# Substitutions in an antibody Fv against a Clostridium glycosyltransferase

Target, a Clostridium glycosyltransferase sequence: MNNIVFLHSSSELYGSDRSLLNLVKNLDKDKFNITVILPEDGPLVDKINRFDNVEVIINELAVLRRKNLSLSGMSQYFIMLIKSIKFINNLIKEKNIDIVYTNT

Starting Fv, with heavy (H:) and light (L:) chains each numbered sequentially: VH: EVQLVQSGPEVKKPGASIKVSCRASGYTFTDYAITWVRQAPGQGLEWMGWIRTGSGRTNSAQKFQGRVTMTTDTSTSTAYMEVRSLRSDDTAVYYCARAFYYYTTEGPLDYWGQGTLVTVSS VL: DIVMTQSPLSLPVTLGQPASISCRSSRGGPERKARRRLNWFQQRPGQSPRRLIHNASSRASGVPDRFSGSGSRTDFTLKISRVEAEDVGVYYCMQSLHYPATFGQGTKVEIK

The two are predicted to dock like this:
Amino acid sequence: MNNIVFLHSSSELYGSDRSLLNLVKNLDKDKFNITVILPEDGPLVDKINRFDNVEVIINELAVLRRKNLSLSGMSQYFIMLIKSIKFINNLIKEKNIDIVYTNT
Amino acid sequence: EVQLVQSGPEVKKPGASIKVSCRASGYTFTDYAITWVRQAPGQGLEWMGWIRTGSGRTNSAQKFQGRVTMTTDTSTSTAYMEVRSLRSDDTAVYYCARAFYYYTTEGPLDYWGQGTLVTVSS
Amino acid sequence: DIVMTQSPLSLPVTLGQPASISCRSSRGGPERKARRRLNWFQQRPGQSPRRLIHNASSRASGVPDRFSGSGSRTDFTLKISRVEAEDVGVYYCMQSLHYPATFGQGTKVEIK
Repeated sequence: MNNIVFLHSSSELYGSDRSLLNLVKNLDKDKFNITVILPEDGPLVDKINRFDNVEVIINELAVLRRKNLSLSGMSQYFIMLIKSIKFINNLIKEKNIDIVYTNT
Repeated sequence: EVQLVQSGPEVKKPGASIKVSCRASGYTFTDYAITWVRQAPGQGLEWMGWIRTGSGRTNSAQKFQGRVTMTTDTSTSTAYMEVRSLRSDDTAVYYCARAFYYYTTEGPLDYWGQGTLVTVSS
Repeated sequence: DIVMTQSPLSLPVTLGQPASISCRSSRGGPERKARRRLNWFQQRPGQSPRRLIHNASSRASGVPDRFSGSGSRTDFTLKISRVEAEDVGVYYCMQSLHYPATFGQGTKVEIK
């Protein structure tokens, strides 16, 4: 059994959100346990949380929003990245994560 | 190392309120939820509710809704739980514990405070 | 509310012998989600609870390997392969799959 974490930057149902939904749907549930980290509640959460092998975690600091940082400055991005690394490291240990997938 | 240090024991009369504090250290306070659990003398554990420390969002068992308020002070990494309109059957040890954020429920309670005995007597 | 029923409620054991504690949920759920949201806690006399097992079968850090968890859906088991004096206390299962989270009644383990 392989433990995967997906870090995903949106909880809507647009292009990348639907790509994630399709990927999760098509992964062999007998081989994978899936954790999806999303920055906020949204329609994607309800769609993916129904799968038995999927767990959703809401954490704004674990997933950075490049859209906001492109307008305001790189220093805020760097600070949030450091905080996100600490959170992700603890998650990896707690859930015995084999694979971390980022979809920006 | 992760620590949760709670306020000391208190004695209250029926109808009063109690505010228990839980100071966290050894981790980033806003990355994890705080869950409150109580234990009446000689009894088992009873889940009360949780607070997401980053957003302030809370959820509590229906039995406590309207009487329990959970808050945080992120500048001091401290969670608070207040029980109003105390009754004698609220006598218990009150625990705080750390949990992951989850969409509908929090994760495992991996670190616990030392407990706060609250005695409600007339 | 989901009722978690533990059996037995009192478990006297001989030092060095195995112990087994059952936990049954009044409501099932998807098998993996139920396993992920099933935890075991140990409360030694006069102490706070501590986490022993999470995800139904994963030992928490610092928990000796004589403790093991198993089960699925509605039926879960905590086993101690050889009971030691330090294992005296009350053991609780907890589900956090359904709102609100609920604990079992507790199983008191003591040396006979």

Every structure and effect reported here was predicted by computation rather than measured.

## H:Y32T + H:Y101K + H:Y103M + L:K33G

This candidate was predicted to reduce affinity relative to the starting design, which served as the reference. In the heavy-chain loops, H:Tyr32 had hydrogen-bonded to target Asn90, H:Tyr101 had packed against Ile57, and H:Tyr103 had grazed Asn49 and Val56. In CDR-L1, L:Lys33 had hydrogen-bonded to target Asn49, Asp52 and Val54. Glycine could not replace the lysine's side-chain bonds, but no reliable pose emerged, and the loss could not be assigned to one substitution.

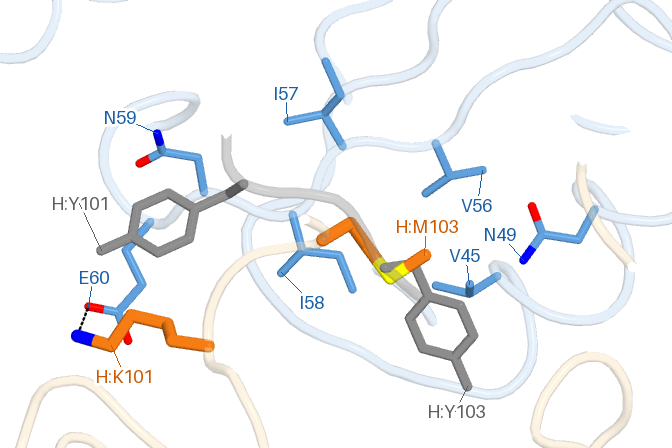
H:Y103M and H:Y101K near target Asn49, Val56, Ile57 and Ile58, with old side chains in gray, new ones in orange and target residues in blue. Only one of the repeated predictions is pictured each time, with dashes for its possible hydrogen bonds; only those that persist from model to model count as bonds in the text.

## H:F100Y + H:P108K

Predicted binding moved downward with this pair of CDR-H3 substitutions. H:Phe100 had rested on Leu91 and Glu94 of a target helix, while H:Pro108 had only brushed Glu94. Tyrosine may have brought a polar hydroxyl into a largely hydrophobic contact, and replacing proline may have loosened the loop. The candidate could not be placed with confidence, so both explanations remained tentative.

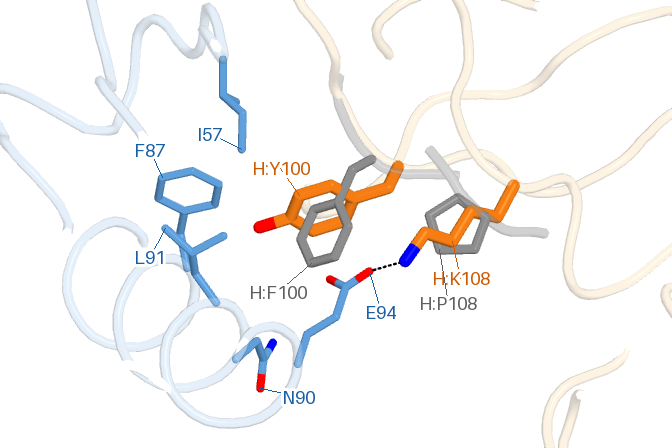
H:F100Y and H:P108K beside target Phe87, Leu91 and Glu94.

## L:P30Y + L:R37Y

This CDR-L1 mutant was expected to bind less avidly than the reference. L:Pro30 had packed against target Asp52, and L:Arg37 had formed a salt bridge with Glu55. The new contacts were uncertain, but a neutral tyrosine could not have supplied the charge that suited this acidic surface.

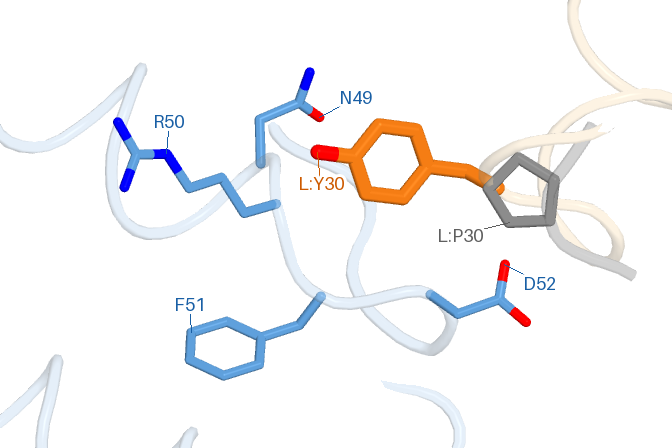
L:P30Y near target Asn49, Phe51 and Asp52.

## H:T30L + H:Y101F + H:P108H + L:R36M

Against the reference, this candidate roughly tied on predicted binding. H:Leu30 reached target Leu61, where threonine had made no stable contact. H:Phe101 packed on target Ile58 instead of Ile57 and formed a backbone-to-backbone hydrogen bond with it. H:His108 hydrogen-bonded to Glu94, which proline had scarcely reached. L:Met36 lay against Glu55, giving up the arginine's packing and hydrogen bond with Asn33. Gains and losses may have cancelled, and the substitutions were not carried forward.

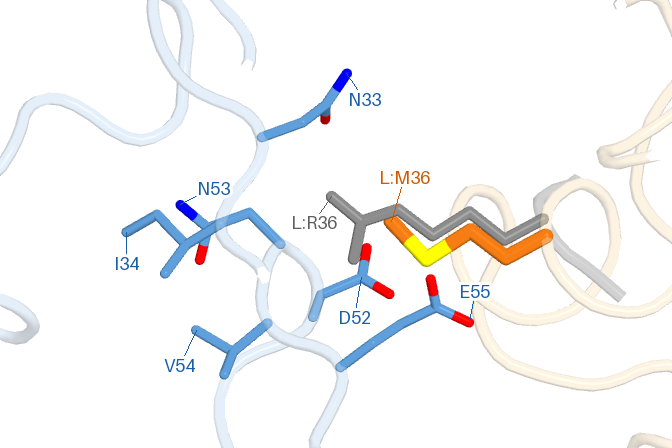
L:R36M near target Asn33, Asp52 and Glu55.

## L:R36E

The model made this candidate a looser binder than the reference. The substitution removed the arginine that had engaged target Asn33, and no dependable pose remained. Since methionine had been tolerated here alongside other changes, losing arginine was probably not the whole explanation. The new negative charge may have been repelled by nearby target Glu55 and Asp52.

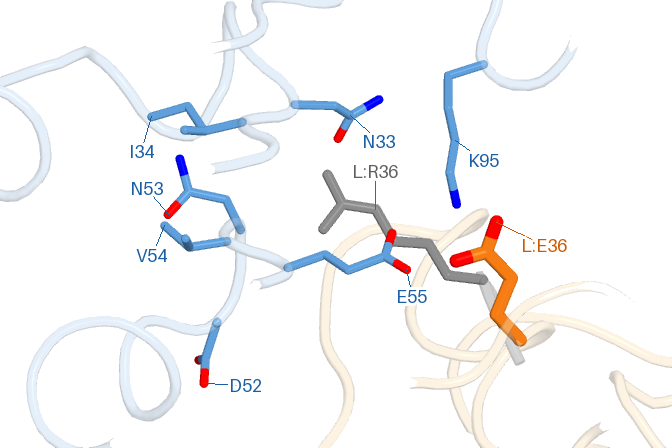
L:R36E near target Asn33, Asp52, Glu55 and Lys95.

## H:Y102H

On its own, H:Y102H was classed as affinity-reducing in the prediction. H:Tyr102, in CDR-H3, had made only glancing contact with target Val56 and Ile57, and the mutant's placement was unresolved. Such light contacts did not explain the loss. The larger, less polar ring may have helped to cover the target strand or support the loop.

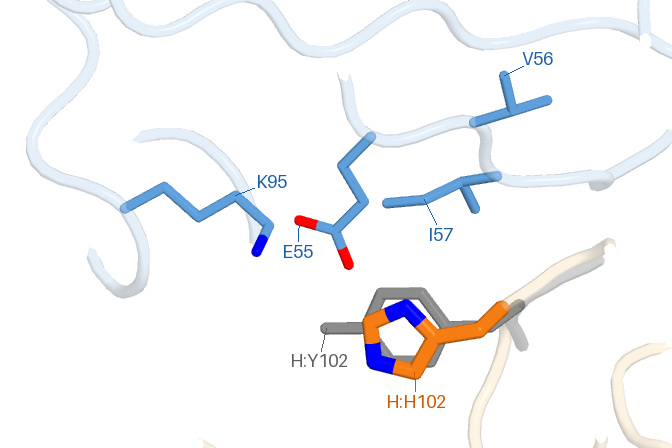
H:Y102H beside target Glu55, Val56, Ile57 and Lys95.

## H:F100Y + L:E31D

The computed direction of binding was downward, and no trustworthy pose was found. L:Glu31 had only skimmed target Asp52, and aspartate kept its charge on a shorter side chain. H:F100Y again added a hydroxyl to the ring that had packed on target Leu91 and Glu94. Its recurrence cast suspicion on tyrosine here without isolating its effect.

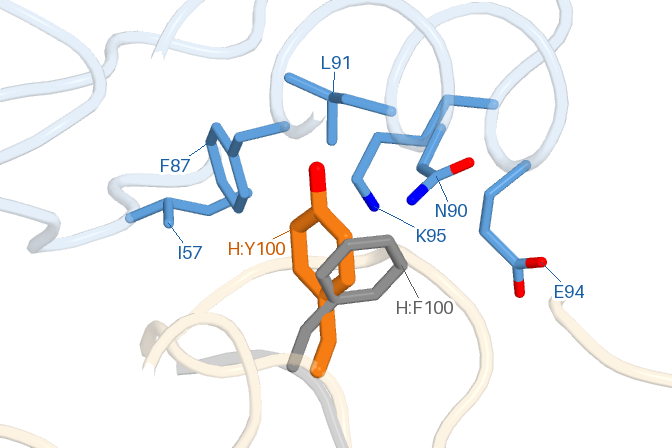
H:F100Y laid onto the reference pose, near target Phe87, Leu91 and Glu94.

## H:Y101W

The H:Y101W mutant was predicted to hold the target less avidly than the reference. Tyrosine had packed on target Ile57, whereas the tryptophan variant had no well-defined placement. Phenylalanine had earlier allowed backbone pairing with Ile58, so the bulkier indole may have hindered the loop's approach to this strand.

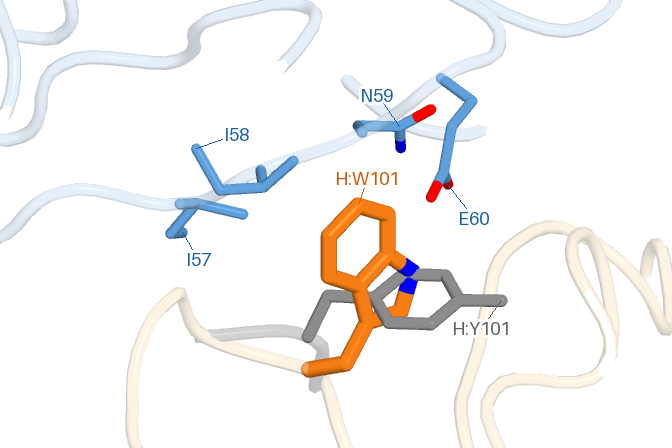
H:Y101W beside target Ile57, Ile58 and Asn59.

## H:Y102D + L:R36Y

This pair lost to the reference on predicted binding and left the pose in doubt. Aspartate replaced the ring lying lightly against target Val56 and Ile57, plausibly bringing a negative charge near Glu55. L:R36Y exchanged the flexible arginine bonded to target Asn33 for a bulky, neutral ring. Either change could have been responsible.

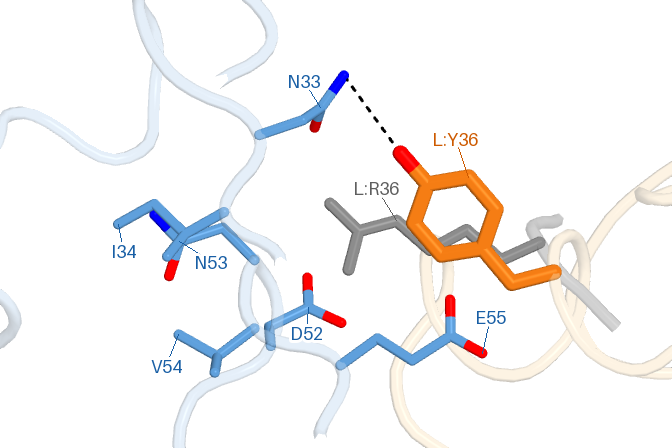
L:R36Y near target Asn33, Val54 and Glu55.

## H:T30D + H:Y102R + L:R32E + L:H54D

Together these substitutions were expected to make a looser binder. L:Arg32 had packed on target Met1, Lys29, Asp52 and Asn53, hydrogen-bonded to the backbones of Lys29 and Phe32, and bonded through its own backbone to Asp52. Glutamate could not donate the arginine's side-chain bonds. The other sites had contributed little direct contact: H:Thr30 had no steady partner, H:Tyr102 grazed Val56 and Ile57, and framework L:His54 brushed Glu94. Added negative charge near target carboxylates was a plausible cause, although no reliable pose supported it.

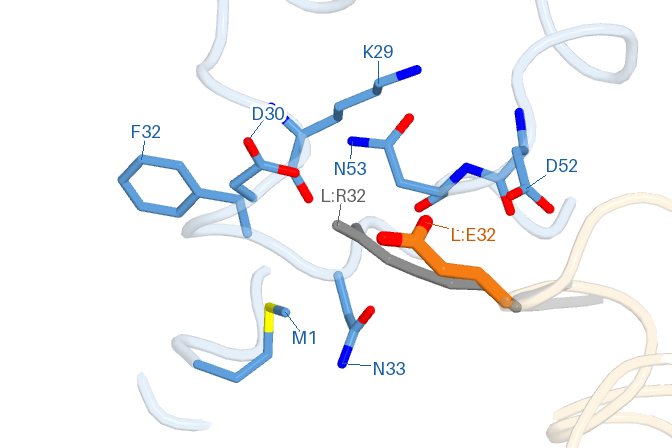
L:R32E laid onto the reference pose, near target Lys29, Phe32, Asp52 and Asn53.

## H:Y32S + H:Y101H + H:Y102N + L:P30L

The prediction marked this combination as affinity-reducing. Smaller polar residues replaced the tyrosines that had bonded to target Asn90, packed on Ile57, and brushed Val56 and Ile57, respectively. Leucine replaced the proline against Asp52. Lost aromatic surface or a more flexible CDR-L1 may have contributed, but the new contacts could not be established.

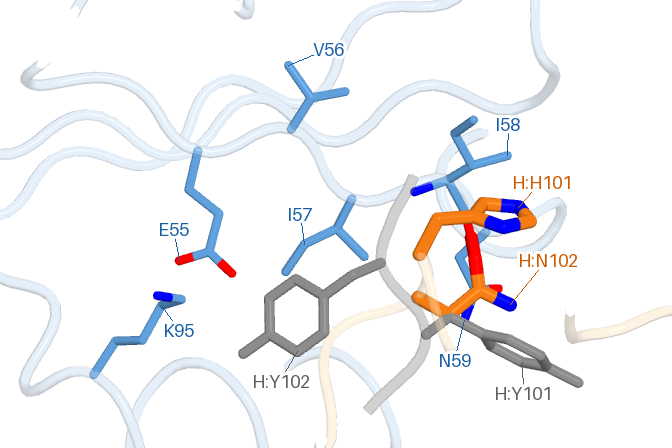
H:Y102N and H:Y101H along target Glu55, Val56, Ile57 and Ile58.

## H:F100G + H:P108Q

Modelled binding fell with this pair, and the Fv had no settled position. Glycine removed the side chain that had packed on target Leu91 and Glu94, while glutamine replaced the proline at the edge of Glu94. The combination probably left hydrophobic surface uncovered and made CDR-H3 more mobile.

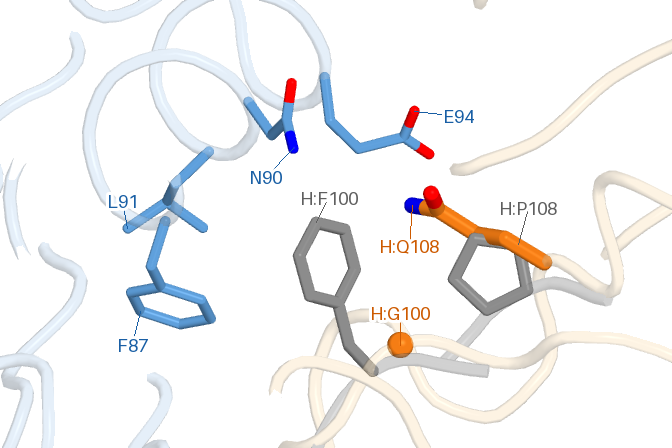
H:F100G and H:P108Q laid onto the reference pose, near target Phe87, Leu91 and Glu94.

## H:F100Y + H:Y103F

This mutant was expected to bind less avidly than the reference. It added a hydroxyl to the ring against target Leu91 and Glu94 and removed one from the ring skimming Asn49 and Val56. No confident placement resulted. H:F100Y had again accompanied a loss, though the missing hydroxyl of H:Tyr103 might also have mattered.

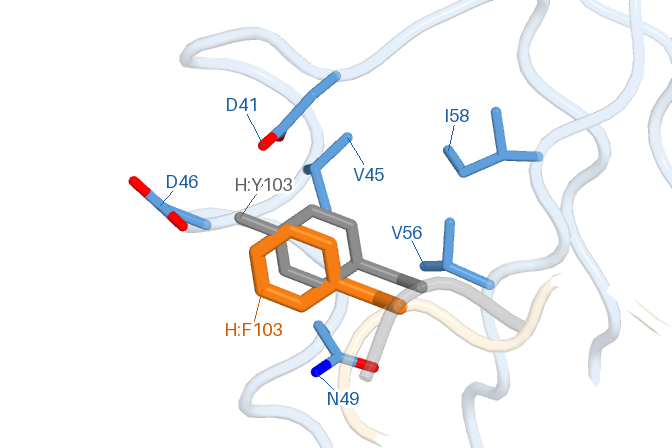
H:Y103F near target Asp41, Val45, Asp46, Asn49 and Val56.

## H:D31H + H:Y101P + L:E31P + L:R36H

This candidate beat the reference by a wide margin on predicted binding. In CDR-H1, H:Asp31 had hardly reached target Asn59 and Leu61. H:His31 packed against both, as well as Lys83 and Phe87, and its backbone hydrogen-bonded to Asn59. Neighboring H:Tyr32 also gained packing on Phe87. H:Pro101 kept the contact with target Ile57 and added packing and a backbone-to-backbone hydrogen bond with Ile58.

The light-chain sites made little contact. L:Pro31, like the glutamate before it, only brushed target Asp52. L:His36 lost the arginine's hydrogen bond and merely grazed Asn33, Glu55 and Lys95.

The histidine in CDR-H1 plausibly suited its partly hydrophobic patch better than aspartate, and proline may have held CDR-H3 in shape for strand pairing. No substitution was isolated, however, and all four passed into the new reference.

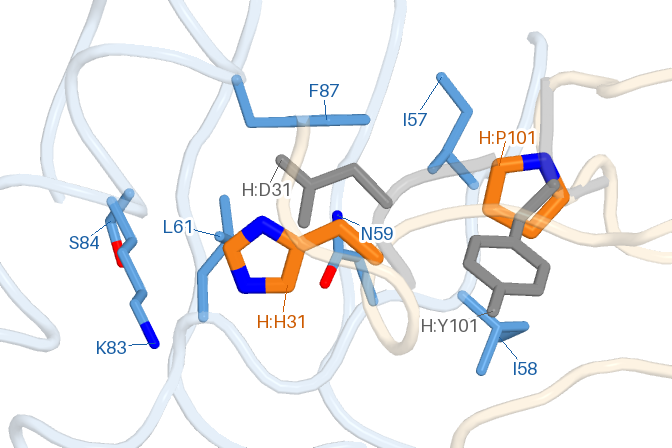
H:D31H and H:Y101P near target Ile57, Ile58, Asn59, Leu61, Lys83 and Phe87.

## H:P101G + L:G29L + L:P31K + L:R37N

These substitutions were predicted to make a far looser binder than the new reference, with no credible pose. Glycine removed the proline packed on target Ile57 and Ile58, and its flexibility may have undermined the backbone pairing. L:R37N removed the charge paired with Glu55. L:Gly29 had lacked a steady contact and L:Pro31 had only skimmed Asp52, but replacing them could have reshaped CDR-L1. The candidate was set aside.

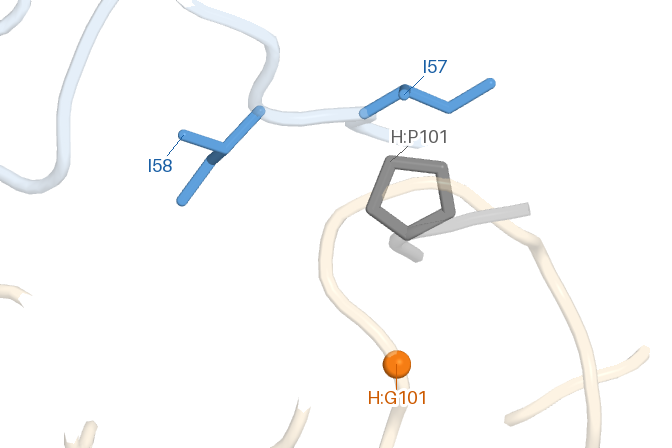
H:P101G beside target Ile57 and Ile58.

## H:F100L + H:E106I

This pair was predicted to enhance affinity. In the reference, H:Phe100 had packed on target Phe87, Leu91 and Glu94. Leucine kept the first two and exchanged Glu94 for Ile57, giving it wholly hydrophobic partners. Elsewhere, H:Tyr103 gained packing on Asp46, and H:Tyr32 lost its hydrogen bond to Asn90. H:Ile106, like the glutamate it replaced, had no stable target contact. A better leucine fit was plausible, but removing the negative charge might also have helped. Both substitutions joined the reference.

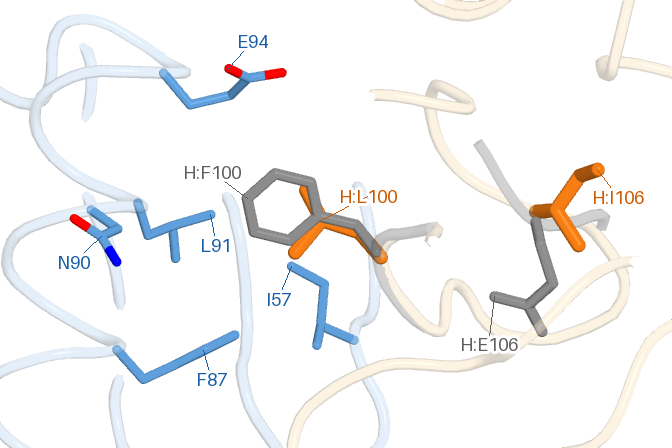
H:F100L and H:E106I, with target Ile57, Phe87, Leu91 and Glu94.

## H:T104G

Predicted binding moved upward with this single CDR-H3 substitution. Threonine had brushed target Asn49, and glycine made no steady contact, so the benefit appeared indirect. L:His36 gained packing on target Asn33 and L:His54 gained a hydrogen bond to the Glu94 backbone, while H:Tyr103 lost its packing on Asp46. Glycine may have eased a turn in the loop and let the Fv settle differently. It was retained.

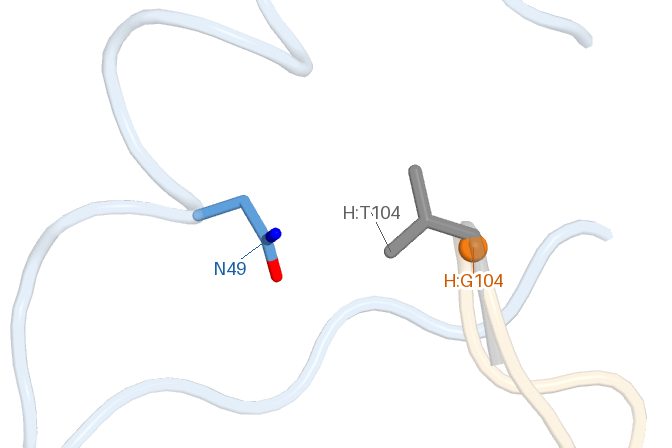
H:T104G near target Asn49.

## The resulting design

The best design carried H:D31H + H:F100L + H:Y101P + H:T104G + H:E106I + L:E31P + L:R36H. It was predicted to bind far better than the starting Fv, with a confidently modelled interface.

Its sequences: VH: EVQLVQSGPEVKKPGASIKVSCRASGYTFTHYAITWVRQAPGQGLEWMGWIRTGSGRTNSAQKFQGRVTMTTDTSTSTAYMEVRSLRSDDTAVYYCARALPYYGTIGPLDYWGQGTLVTVSS VL: DIVMTQSPLSLPVTLGQPASISCRSSRGGPPRKARHRLNWFQQRPGQSPRRLIHNASSRASGVPDRFSGSGSRTDFTLKISRVEAEDVGVYYCMQSLHYPATFGQGTKVEIK

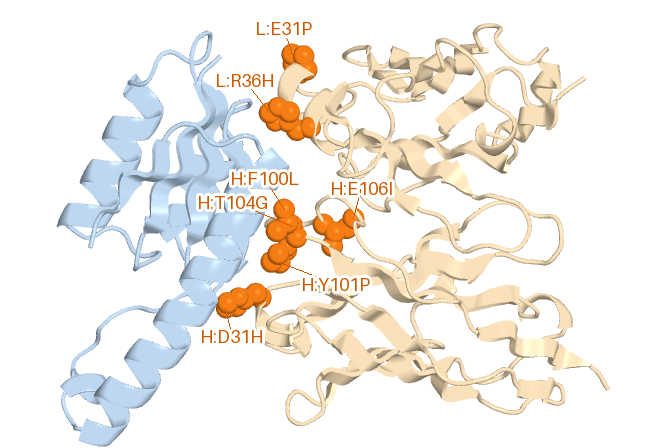
The whole final complex, with the target in pale blue, the binder in pale orange and side chains that differ from the start as orange spheres.

## What the predictions favored against this target

The predictions favored a CDR-H3 lying along the target strand from Glu55 to Ile58, with H:Pro101 and H:Tyr103 pairing backbone to backbone with Ile58 and Val56. H:Tyr103 also packed against the helix bearing Val45 and Asn49 and hydrogen-bonded to Asp46. H:Tyr102 packed on Glu55 and Ile57 and bonded to Lys95, and every candidate replacing it fared worse. Glycine was preferred to threonine at H:104.

Beside the strand, target Ile57, Leu61, Phe87 and Leu91 favored close packing, supplied by a branched nonpolar side chain at H:100 and rings at H:31 and H:32. In CDR-H2, H:Arg52 packed on Ile58.

The polar margins favored cations and hydrogen-bond donors. L:Arg32 and L:Lys33 bonded to the target backbone around Lys29 and Asn49, while L:Arg37, L:Arg51 and H:Arg57 formed salt bridges with Glu55, Glu94 and Asp41, respectively.

The clearest changes to avoid, each predicted to weaken binding on its own, were glutamate at L:36, tryptophan at H:101 and histidine at H:102. Tyrosine at H:100, glycine at H:100 or H:101, and loss of the positive charge at L:32, L:33 or L:37 were also disfavored, though only ever in combination with other substitutions.